A binder for this site on a HAD family hydrolase from Clostridiaceae must satisfy several kinds of chemistry at once. The surface brings together both ends of the protein chain, nonpolar side chains, a few positive charges and loops with exposed backbone groups. The nonpolar parts invite burial, whereas any polar group that is covered needs a partner to replace the water it loses.

The target sequence is: METKLIIFDMDGVLADTEPLHRNSKYKILERFGVHEKPDLSWTVGIPNKEIWERLMSQYGFQSDAATCEQMQYDGILEEMAEIHLPPSQGLIPLLDWMEEQKIPVAIASSSNRYFVDRVTEFLGIKHRFRWIVCGDEVARKKPDPDAYQKVLQLAGITPNQAIAIEDSHSGSKAAFRAGIPCIGYQNPTSGEQDLSCCTTLIQHLEQVKDLIP

The starting design, a helical minibinder of 73 residues, is: QSARELREEVRRLYAQATPRQRAIYERYRAQMRARVEASGGSAIRDDGDDLSEDEFEALMRRNIIIFVLRQQQ

This is the structural model for those sequences.
């Protein structure tokens, strides 16, 4: 049995972006007159459309999810540049090792193409990924399997020939529903996540080398 | 695929596994089951998606056995 593809989630796996998502949401809430900082831990791994619809309903402000999402992405990109956010620890050596092993890599993200391209370009890693599937390119976002199924289709492989790497409940559920064995990355910046759908868990990306022959 | 088809696939792959691979499979299966129990079964009941316990178990076993067969040849 041979592994023919590793499929990465972006947020919380390629870089520790979840705190930046939280910070950007707080800034947007503040612009709409919401000055408290509610607990946003529930938003990790949830599609932005659902997040903003729930926040608009909860706080009663008038906008639309697409406008809020664009503001969120732009705010994250601005903060990434300001703090020089690096790739996740161990990611670059892992990607180098996968290239040496001739294992192609892909991205399956709930984020839209605009954001995924800019994050991966900022991190200097976009060129490493043979297939990139974004949330605005599929009918249903995680936890539905659509993004993972699209990657498998583009690569011309079956689910049992791929391995997914995820940090969130909804993302790991998406991989599971696609029939792809999933490694759960317990990233502290992603908060507590229910990774029970993952085949095994890791705390450091370097451990992936030990799980893929 | 159906739970029946998944169980048949697991049976076939398990038969091909070495005793060491079978031991690793049983360890991963026990660990994954413990995580599901610790979560209160939320992996099964999430989002109104209605994977039966039978369907969840079959898919879990399939994912574990293919993962294990890749690690040690």
């Amino acid at each position: 049995m041979e592994t023919k593809l590793i499929i990465f989630d972006m947020d919380g796996v390629l870089a520790d972006t979840e705190p930046l998502h939280r910070n950007s949401k707080y800034k947007i809430l503040e612009r709409f007159g919401v000055h408290e900082k509610p607990d946003l831990s529930w938003t990790v791994g949830i599609p932005n459309k659902e997040i903003w619809e729930r926040l608009m309903s909860q706080y009663g402000f008038q906008s639309d999810a697409a406008t809020c999402e664009q503001m969120q992405y732009d705010g994250i990109l601005e903060e990434m540049a300001e703090i020089h956010l690096p790739p996740s620890q161990g990611l670059i050596p892992l990607l180098d090792w996968m290239e040496e092993q001739k294992i192609p890599v892909a991205i399956a993200s709930s984020s839209n193409r605009y954001f995924v391209d800019r994050v991966t370009e900022f991190l200097g890693i976009k060129h490493r990924f043979r297939w990139i599937v974004c949330g605005d390119e599929v009918a249903r976002k995680k936890p539905d399997p659509d993004a993972y199924q699209k990657v498998l289709q583009l690569a011309g492989i079956t689910p049992n020939q791929a391995i997914a790497i995820e940090d969130s409940h909804s993302g790991s559920k998406a991989a599971f529903r696609a029939g792809i064995p999933c490694i759960g990355y317990q990233n502290p910046t992603s908060g507590e996540q229910d990774l029970s759908c993952c085949t095994t868990l890791i705390q450091h990306l370097e451990q992936v080398k030990d799980l893929i022959p | 695929q159906s739970a029946r088809e998944l169980r048949e696939e697991v049976r076939r792959l398990y038969a091909q596994a070495t005793p060491r691979q079978r031991a690793i499979y049983e360890r991963y299966r026990a660990q994954m089951r413990a995580r599901v129990e610790a979560s209160g079964g939320s992996a099964i009941r999430d989002d109104g998606d209605d994977l039966s316990e039978d369907e969840f178990e079959a898919l879990m076993r399939r994912n574990i056995i293919i993962f294990v067969l890749r690690q040690q040849q």

Everything said here about binding, structures and outcomes alike, comes from computed predictions and not from measurement. All mutations are in the binder. Met1, Glu2, Thr3 and every residue numbered above 73 belong to the target, and all other residues named belong to the binder.

At the outset, the binder's fourth helix lays Phe56, Leu59 and Met60 against the target's Phe176, and Phe67 across a patch that includes Ile163, Pro181 and Ile183. From the second helix, Arg35 reaches the target loop around Cys198. Each step alters the best design so far and is compared with it.

The first step, L13K/S42T/R70V, scores far below the starting design. No reliable complex is predicted, so only the old contacts can be read. Leu13 lies against the target's Met1, Ser42 hydrogen-bonds to Asp194, and Arg70 spans both target termini while bonding to the backbone of Asn160 and Ala162. Valine cannot make those side-chain bonds, a plausible cost, though any of the three mutations may contribute.

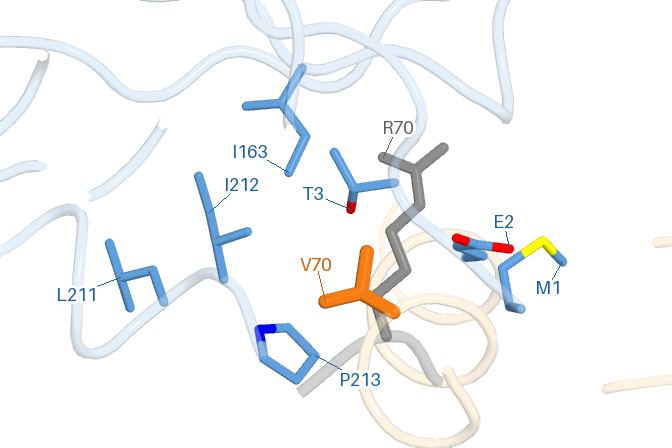
R70V overlaid on the earlier pose near the target's Met1, Thr3 and Ile163, with the old side chain gray, the new one orange and target residues blue. In every panel, a dashed line is a polar contact in that particular model; only those that persist from model to model count as bonds in the text.

L13P/D46S/R62K is also predicted to be severely damaging, and its placement on the target is uncertain. Proline tends to disrupt a helix such as the one holding position 13. Serine removes a negative charge near the target's Lys173 and Arg177, and lysine may not reproduce the hydrogen bond from Arg62 to the Gly179 backbone.

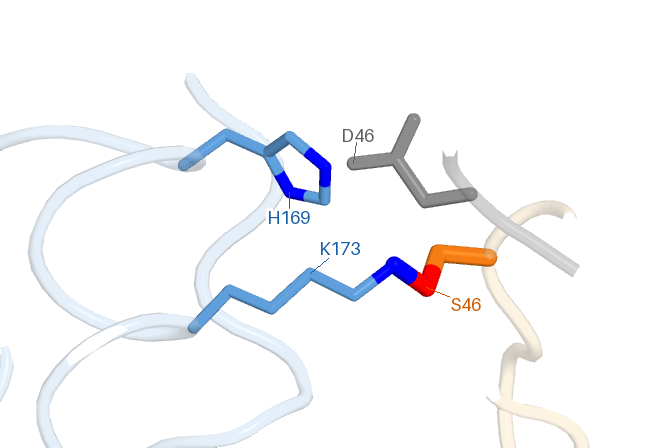
D46S beside the target's His169 and Lys173.

With D47Y/N63K/I66L the modelled interface deteriorates sharply, leaving no dependable arrangement. Asp47 had only grazed the target's Arg177, while Asn63 sat against Pro181 and Ile66 against Met1 and Asn160. A long, charged lysine may be difficult to accommodate over the nonpolar proline ring.

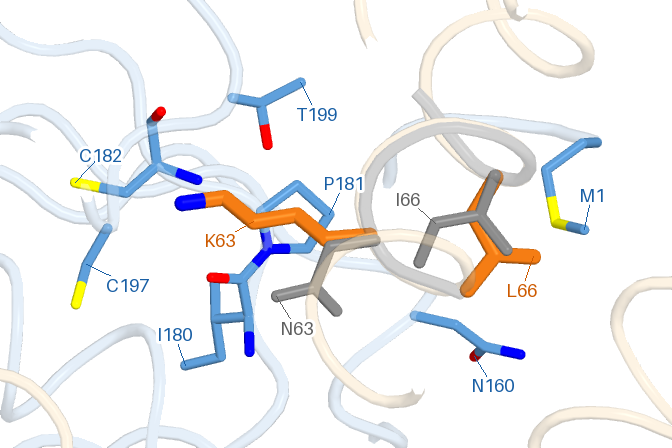
N63K and I66L on the earlier pose, with the target's Met1, Asn160 and Pro181.

M32Q/I66V/R70Q scores above the starting design and becomes the best design so far. Met32 had rested on the target's Cys198, whereas Gln32 hydrogen-bonds to the Ser196 backbone. Val66 retains Met1 and Asn160 and adds Pro181, as Asn63 moves its contact from that proline to Gly179. Gln70 touches fewer residues than the arginine did, but keeps the bond to the Asn160 backbone and gains one to Thr3. Amides can both donate and accept hydrogen bonds, which may suit these polar edges, although the gain belongs to the three mutations jointly.

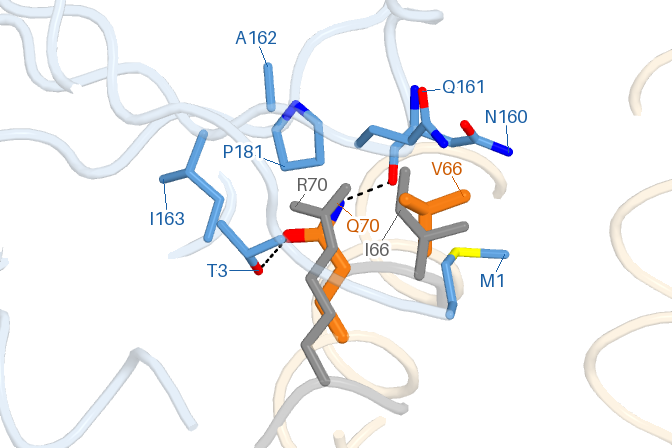
R70Q and I66V among the target's Met1, Thr3, Asn160 and Pro181.

Applied to this new design, Q1R/Q31E/Q71L is predicted to be highly damaging, and no trustworthy complex emerges. Gln1 and Gln31 have no stable contact with the target, and Gln71 only brushes Leu211 and Pro213. The contacts do not explain so large a loss.

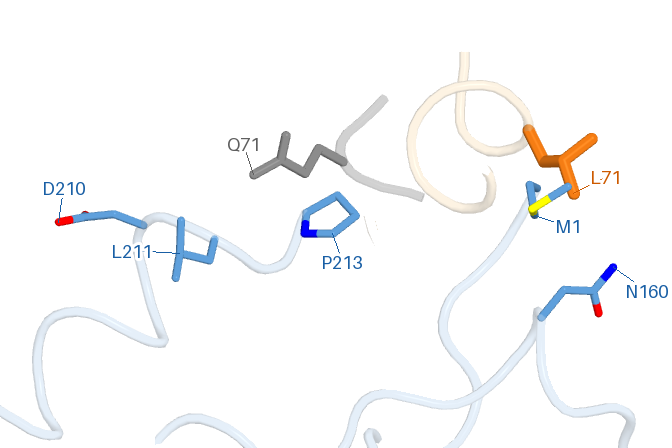
Q71L superimposed on the earlier pose near the target's Leu211 and Pro213.

Y28S/R35Y/N63E scores far below the best design so far. Ser28 gives up the tyrosine's contact with the target's Thr200, and Glu63 leaves Gly179 and merely skims Thr199. Tyr35 still lies on Ser196 and Leu201, but lacks the arginine's hydrogen bonds to the backbone of Cys198 and Thr199. The bond from Gln70 to Thr3 also disappears. Covering the loop may be a poor substitute for pairing with its backbone.

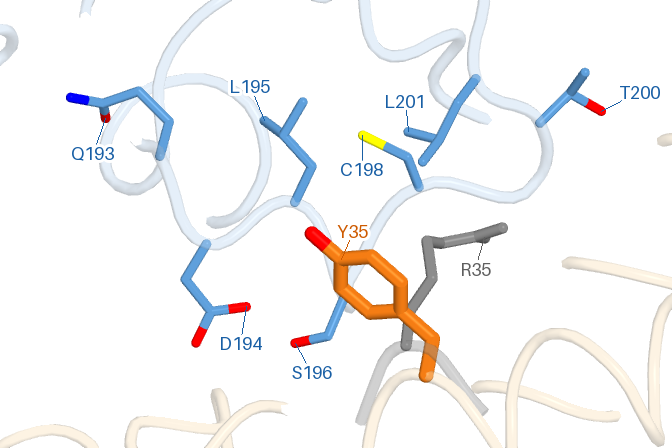
R35Y against the target's Leu195, Ser196 and Leu201.

The modelled interface again deteriorates greatly with R35L/N63V/Q70E, for which no position can be assigned with confidence. Leucine has no side-chain donor for the loop that Arg35 holds, and valine replaces the amide next to the target's Gly179. Glutamate keeps the shape of Gln70 but ordinarily cannot donate a hydrogen bond, which probably matters beside the Asn160 backbone.

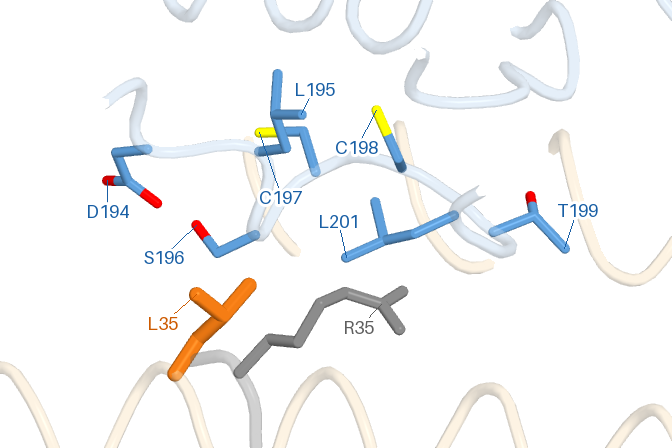
R35L placed on the earlier pose, alongside the target's Ser196, Cys198 and Thr199.

Y28R/I44L/Q73A scores below the best design so far, though less drastically. Some contacts are new: Arg28 hydrogen-bonds to the target's Thr200, and Leu44, where isoleucine hardly reached Lys173, bonds to it through the main chain and meets Ser196 and Cys197. However, Ala73 loses Pro213, and the bonds from Arg35 to Thr199 and from Gln70 to Thr3 vanish. The additions apparently do not repay the disturbance to existing contacts.

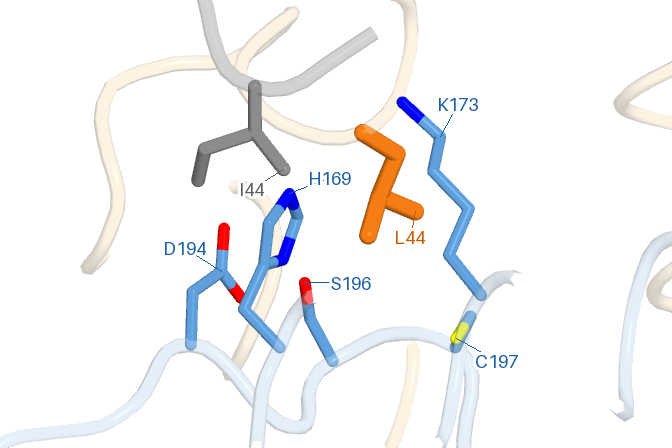
I44L near the target's Lys173, Ser196 and Cys197.

R35H/R62Y/L69I is predicted to be strongly damaging, even though two of the new residues find polar partners. His35 bonds to the target backbone at Leu195 and Ser196 instead of Cys198 and Thr199, and Tyr62 bonds to Asn160 instead of Gly179. Ile69 loses the leucine's contact with Met1, while Val66 slips off Pro181 and Gln70 off Ile163. This suggests that hydrogen bonds at this site are not interchangeable.

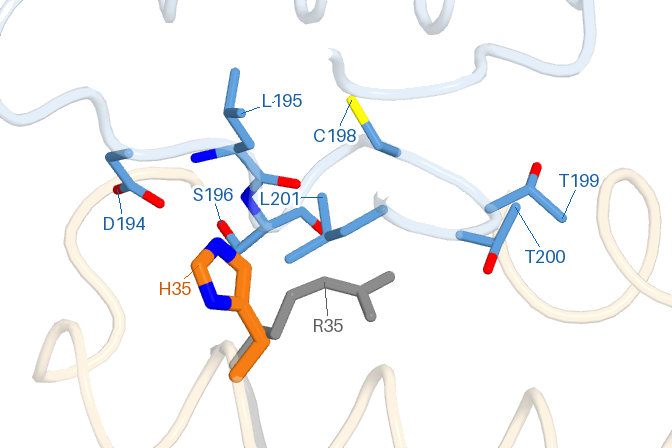
R35H beside the target's Leu195, Ser196 and Cys198.

R35F/R62N/L69S changes the same positions and likewise scores far below the best design so far, this time without a credible docked structure. Phenylalanine cannot donate the hydrogen bonds of Arg35, asparagine may be too short to reach the target's Gly179, and serine offers little nonpolar surface to Met1.

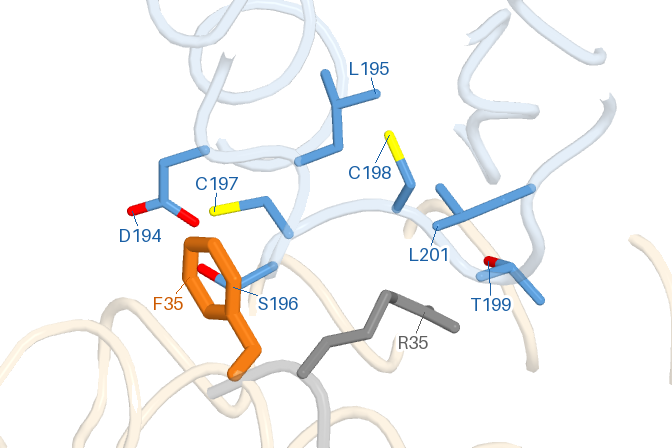
R35F overlaid on the earlier pose at the target loop from Asp194 to Thr199.

Under R45Q/R62Q/I64A the modelled interface deteriorates so much that the binder's location is unresolved. Arg45 has no lasting target contact to lose. Glutamine shortens the residue that bonds to the target's Gly179, and alanine removes most of the side chain with which Ile64 covers Thr199. Either could unsettle the fourth helix.

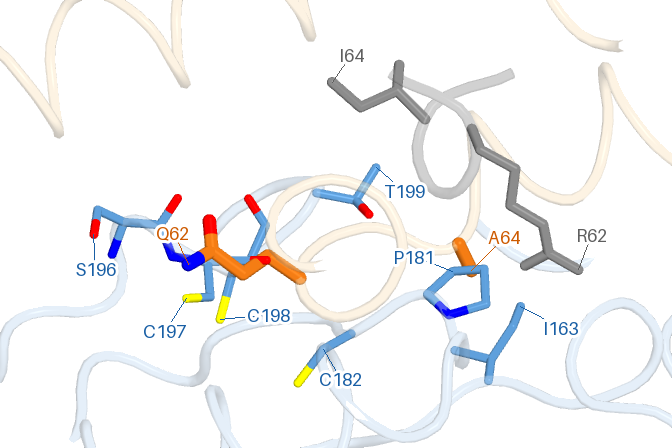
R62Q and I64A on the earlier pose, with the target's Pro181 and Thr199.

Q31E/D50G/L51M is predicted to be advantageous and is carried forward. The mutated residues do little directly: Glu31 now just reaches the target's Thr200, Gly50 stays clear of the target as the aspartate did, and Met51 touches Phe176 as lightly as the leucine. Elsewhere, Ala43 gains contact with Ser196 and Met60 with Cys197. Glycine may let the binder's loop settle differently, but that is an inference, and no mutation is tested alone.

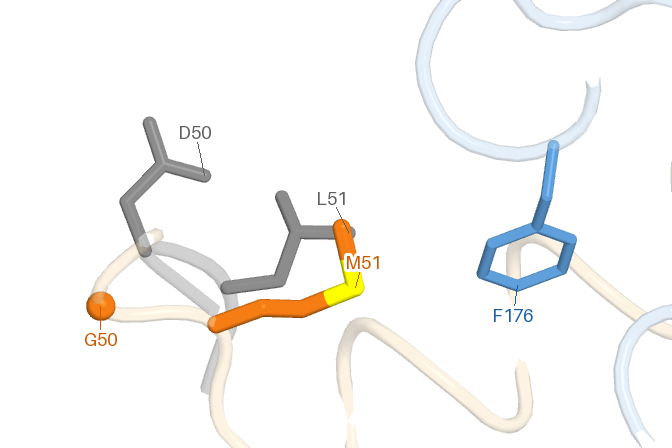
L51M and D50G near the target's Phe176.

R35K/F56L/R62L scores far below this latest design and yields no convincing complex. Lysine preserves the charge of Arg35, but not the broad guanidinium group that can bridge neighbouring backbone carbonyls. Leucine at 56 removes the aromatic ring lying on the target's Phe176 and Cys197, and leucine at 62 has no side-chain donor for Gly179.

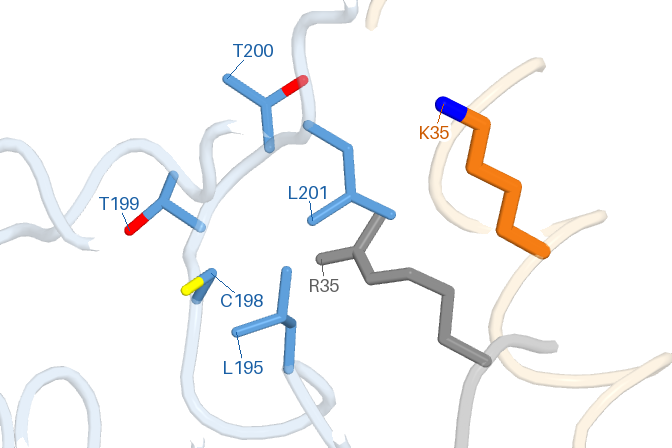
R35K superimposed on the earlier pose by the target's Cys198, Thr199 and Leu201.

S39T/N63L/Q71Y is predicted to be very damaging, with the docking left in doubt. Ser39 is marginal to the target's Asp194 and Ser196. Asn63, however, sits against Gly179, and Gln71 in this design bonds to the Leu211 backbone. Leucine resembles asparagine in size, so polarity may matter at 63, while tyrosine may be too bulky at 71.

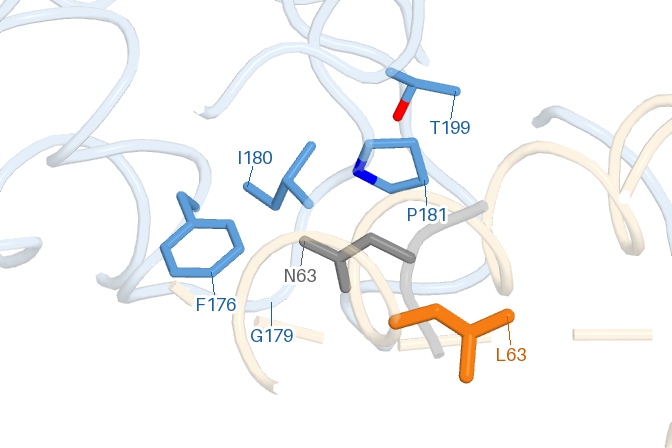
N63L set on the earlier pose, near the target's Gly179, Ile180 and Pro181.

The modelled interface deteriorates steeply with Y28H/F56L/F67D, and no firm binding mode remains. Besides altering the contacts of Tyr28 with the target's Thr200 and of Phe56 with Phe176, this step replaces the ring that covers Ile163, Pro181, Ile183 and Leu211. Burying an aspartate on that nonpolar patch would be expected to cost a great deal.

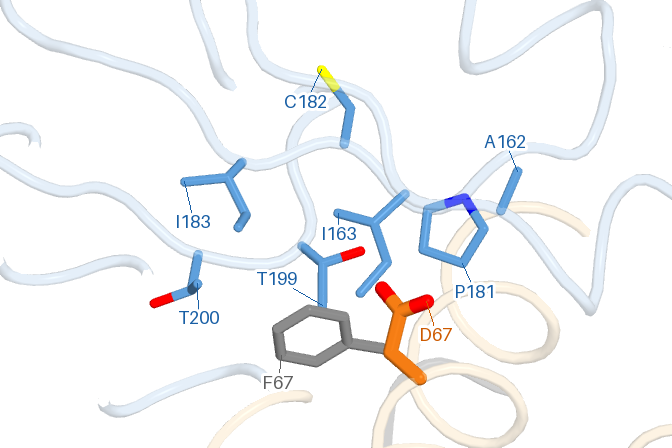
F67D overlaid on the earlier pose, facing the target's Ile163, Pro181 and Ile183.

Y28L/R33M/Q71L scores above the best design so far and takes its place. Leu71 trades the glutamine's backbone bond for nonpolar contact with both Leu211 and Ile212 of the target. Leu28 only skirts Thr199 and Thr200, and Met33, like the arginine before it, makes no stable contact. Nearby, Gln32 gains bonds to the backbone of Cys197 and Cys198, perhaps because the smaller residue at 28 allows a closer approach, although Phe56 and Met60 lose Cys197. Q71L was also part of the fifth step, so its effect evidently depends on context or on the accompanying mutations.

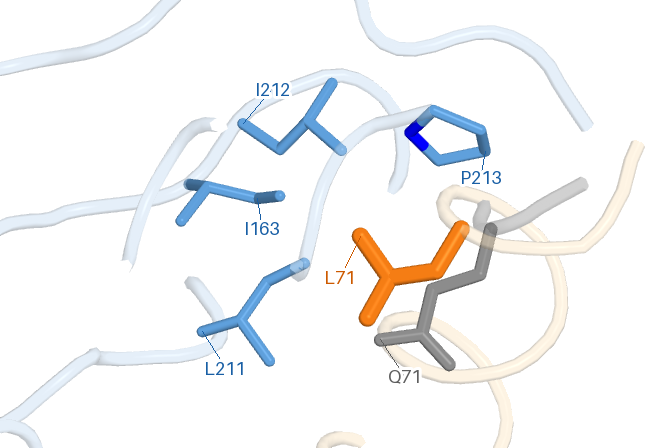
Q71L against the target's Leu211, Ile212 and Pro213.

Q1R/R4E/R29K is predicted to be tolerated, scoring about level with the best design so far, which is retained. None of these positions engages the target before or after, and the only addition is a contact between Gln72 and the target's Pro213. Surface charges away from the interface seem to have some latitude.

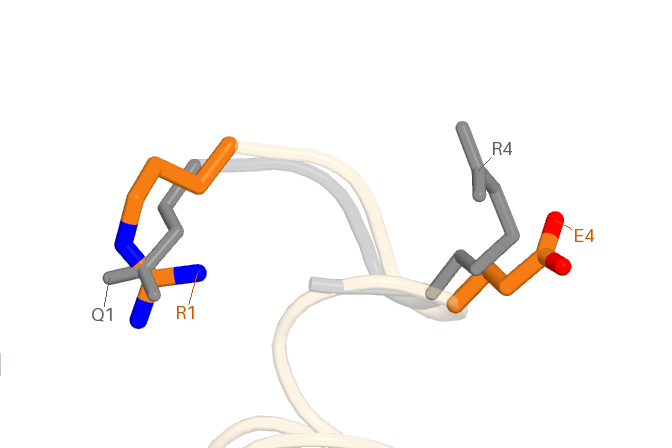
Q1R and R4E, with no target residue close enough to be drawn.

L28T/R35Y/V66Y scores far below the best design so far, and the binder shifts on the target. Tyr35 rests on the target's Thr199 without the arginine's backbone bonds, Tyr66 loses the valine's contacts with Met1, Asn160 and Pro181, and Thr28 ends up against Pro159. Leu13 leaves Met1, and Gln32 releases Cys197 and Cys198. The large rings may simply not fit the original arrangement.

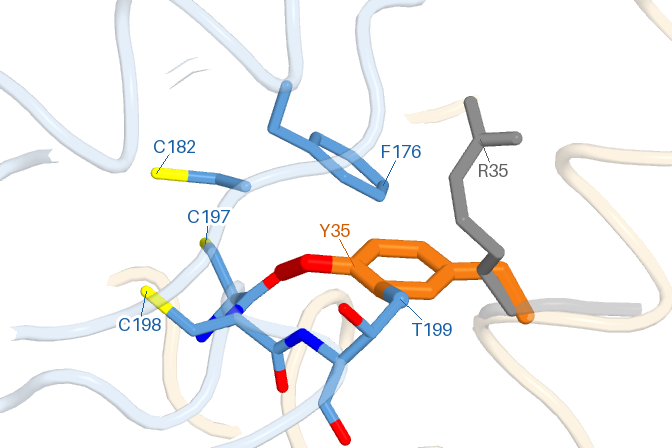
R35Y with the old binder laid onto the new pose, near the target's Cys197, Cys198 and Thr199.

The best design overall combines M32Q/I66V/R70Q, Q31E/D50G/L51M and Y28L/R33M/Q71L. It scores far above the starting design, and its interface is predicted with confidence.

Its sequence is: QSARELREEVRRLYAQATPRQRAIYERLRAEQMARVEASGGSAIRDDGDGMSEDEFEALMRRNIIVFVLQLQQ

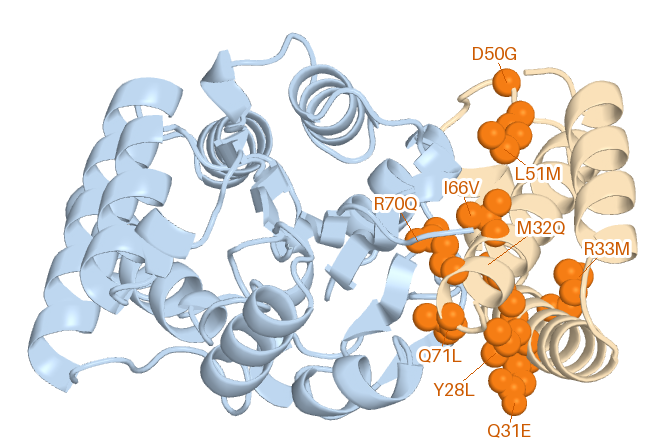
The final complex, with the target pale blue, the binder pale orange and the side chains that differ from the start shown as orange spheres.

The predictions favor a nonpolar face on the binder's fourth helix. Phe67 covers the target's Ile163, Pro181 and Ile183, while Phe56, Leu59 and Met60 gather on Phe176. Medium and small aliphatic residues complete this face, with Ile64 on Thr199, Val66 on Pro181, Leu13 and Leu69 on Met1, and Leu71 on Leu211 and Ile212.

Around that face, they favor donors able to reach particular stretches of target backbone: Arg35 for Cys198 and Thr199, Gln32 for Ser196 through Cys198, Arg62 for Gly179, and Gln70 for Asn160 and Ala162, with a further bond to Thr3. The small amide of Asn63 sits beside Gly179. Acidic residues suit the target's basic edge, where Asp46, Asp47 and Asp49 form modelled salt bridges with Lys173, Arg177 or both.

Every step that replaces Arg35, Arg62 or Asn63 scores far below its parent, even when lysine preserves an arginine's charge, although other mutations always accompany these. The predictions therefore argue for keeping those three residues, and for avoiding charge at 67, a bulky ring at 66, the loss of the ring at 56 and proline within the first helix.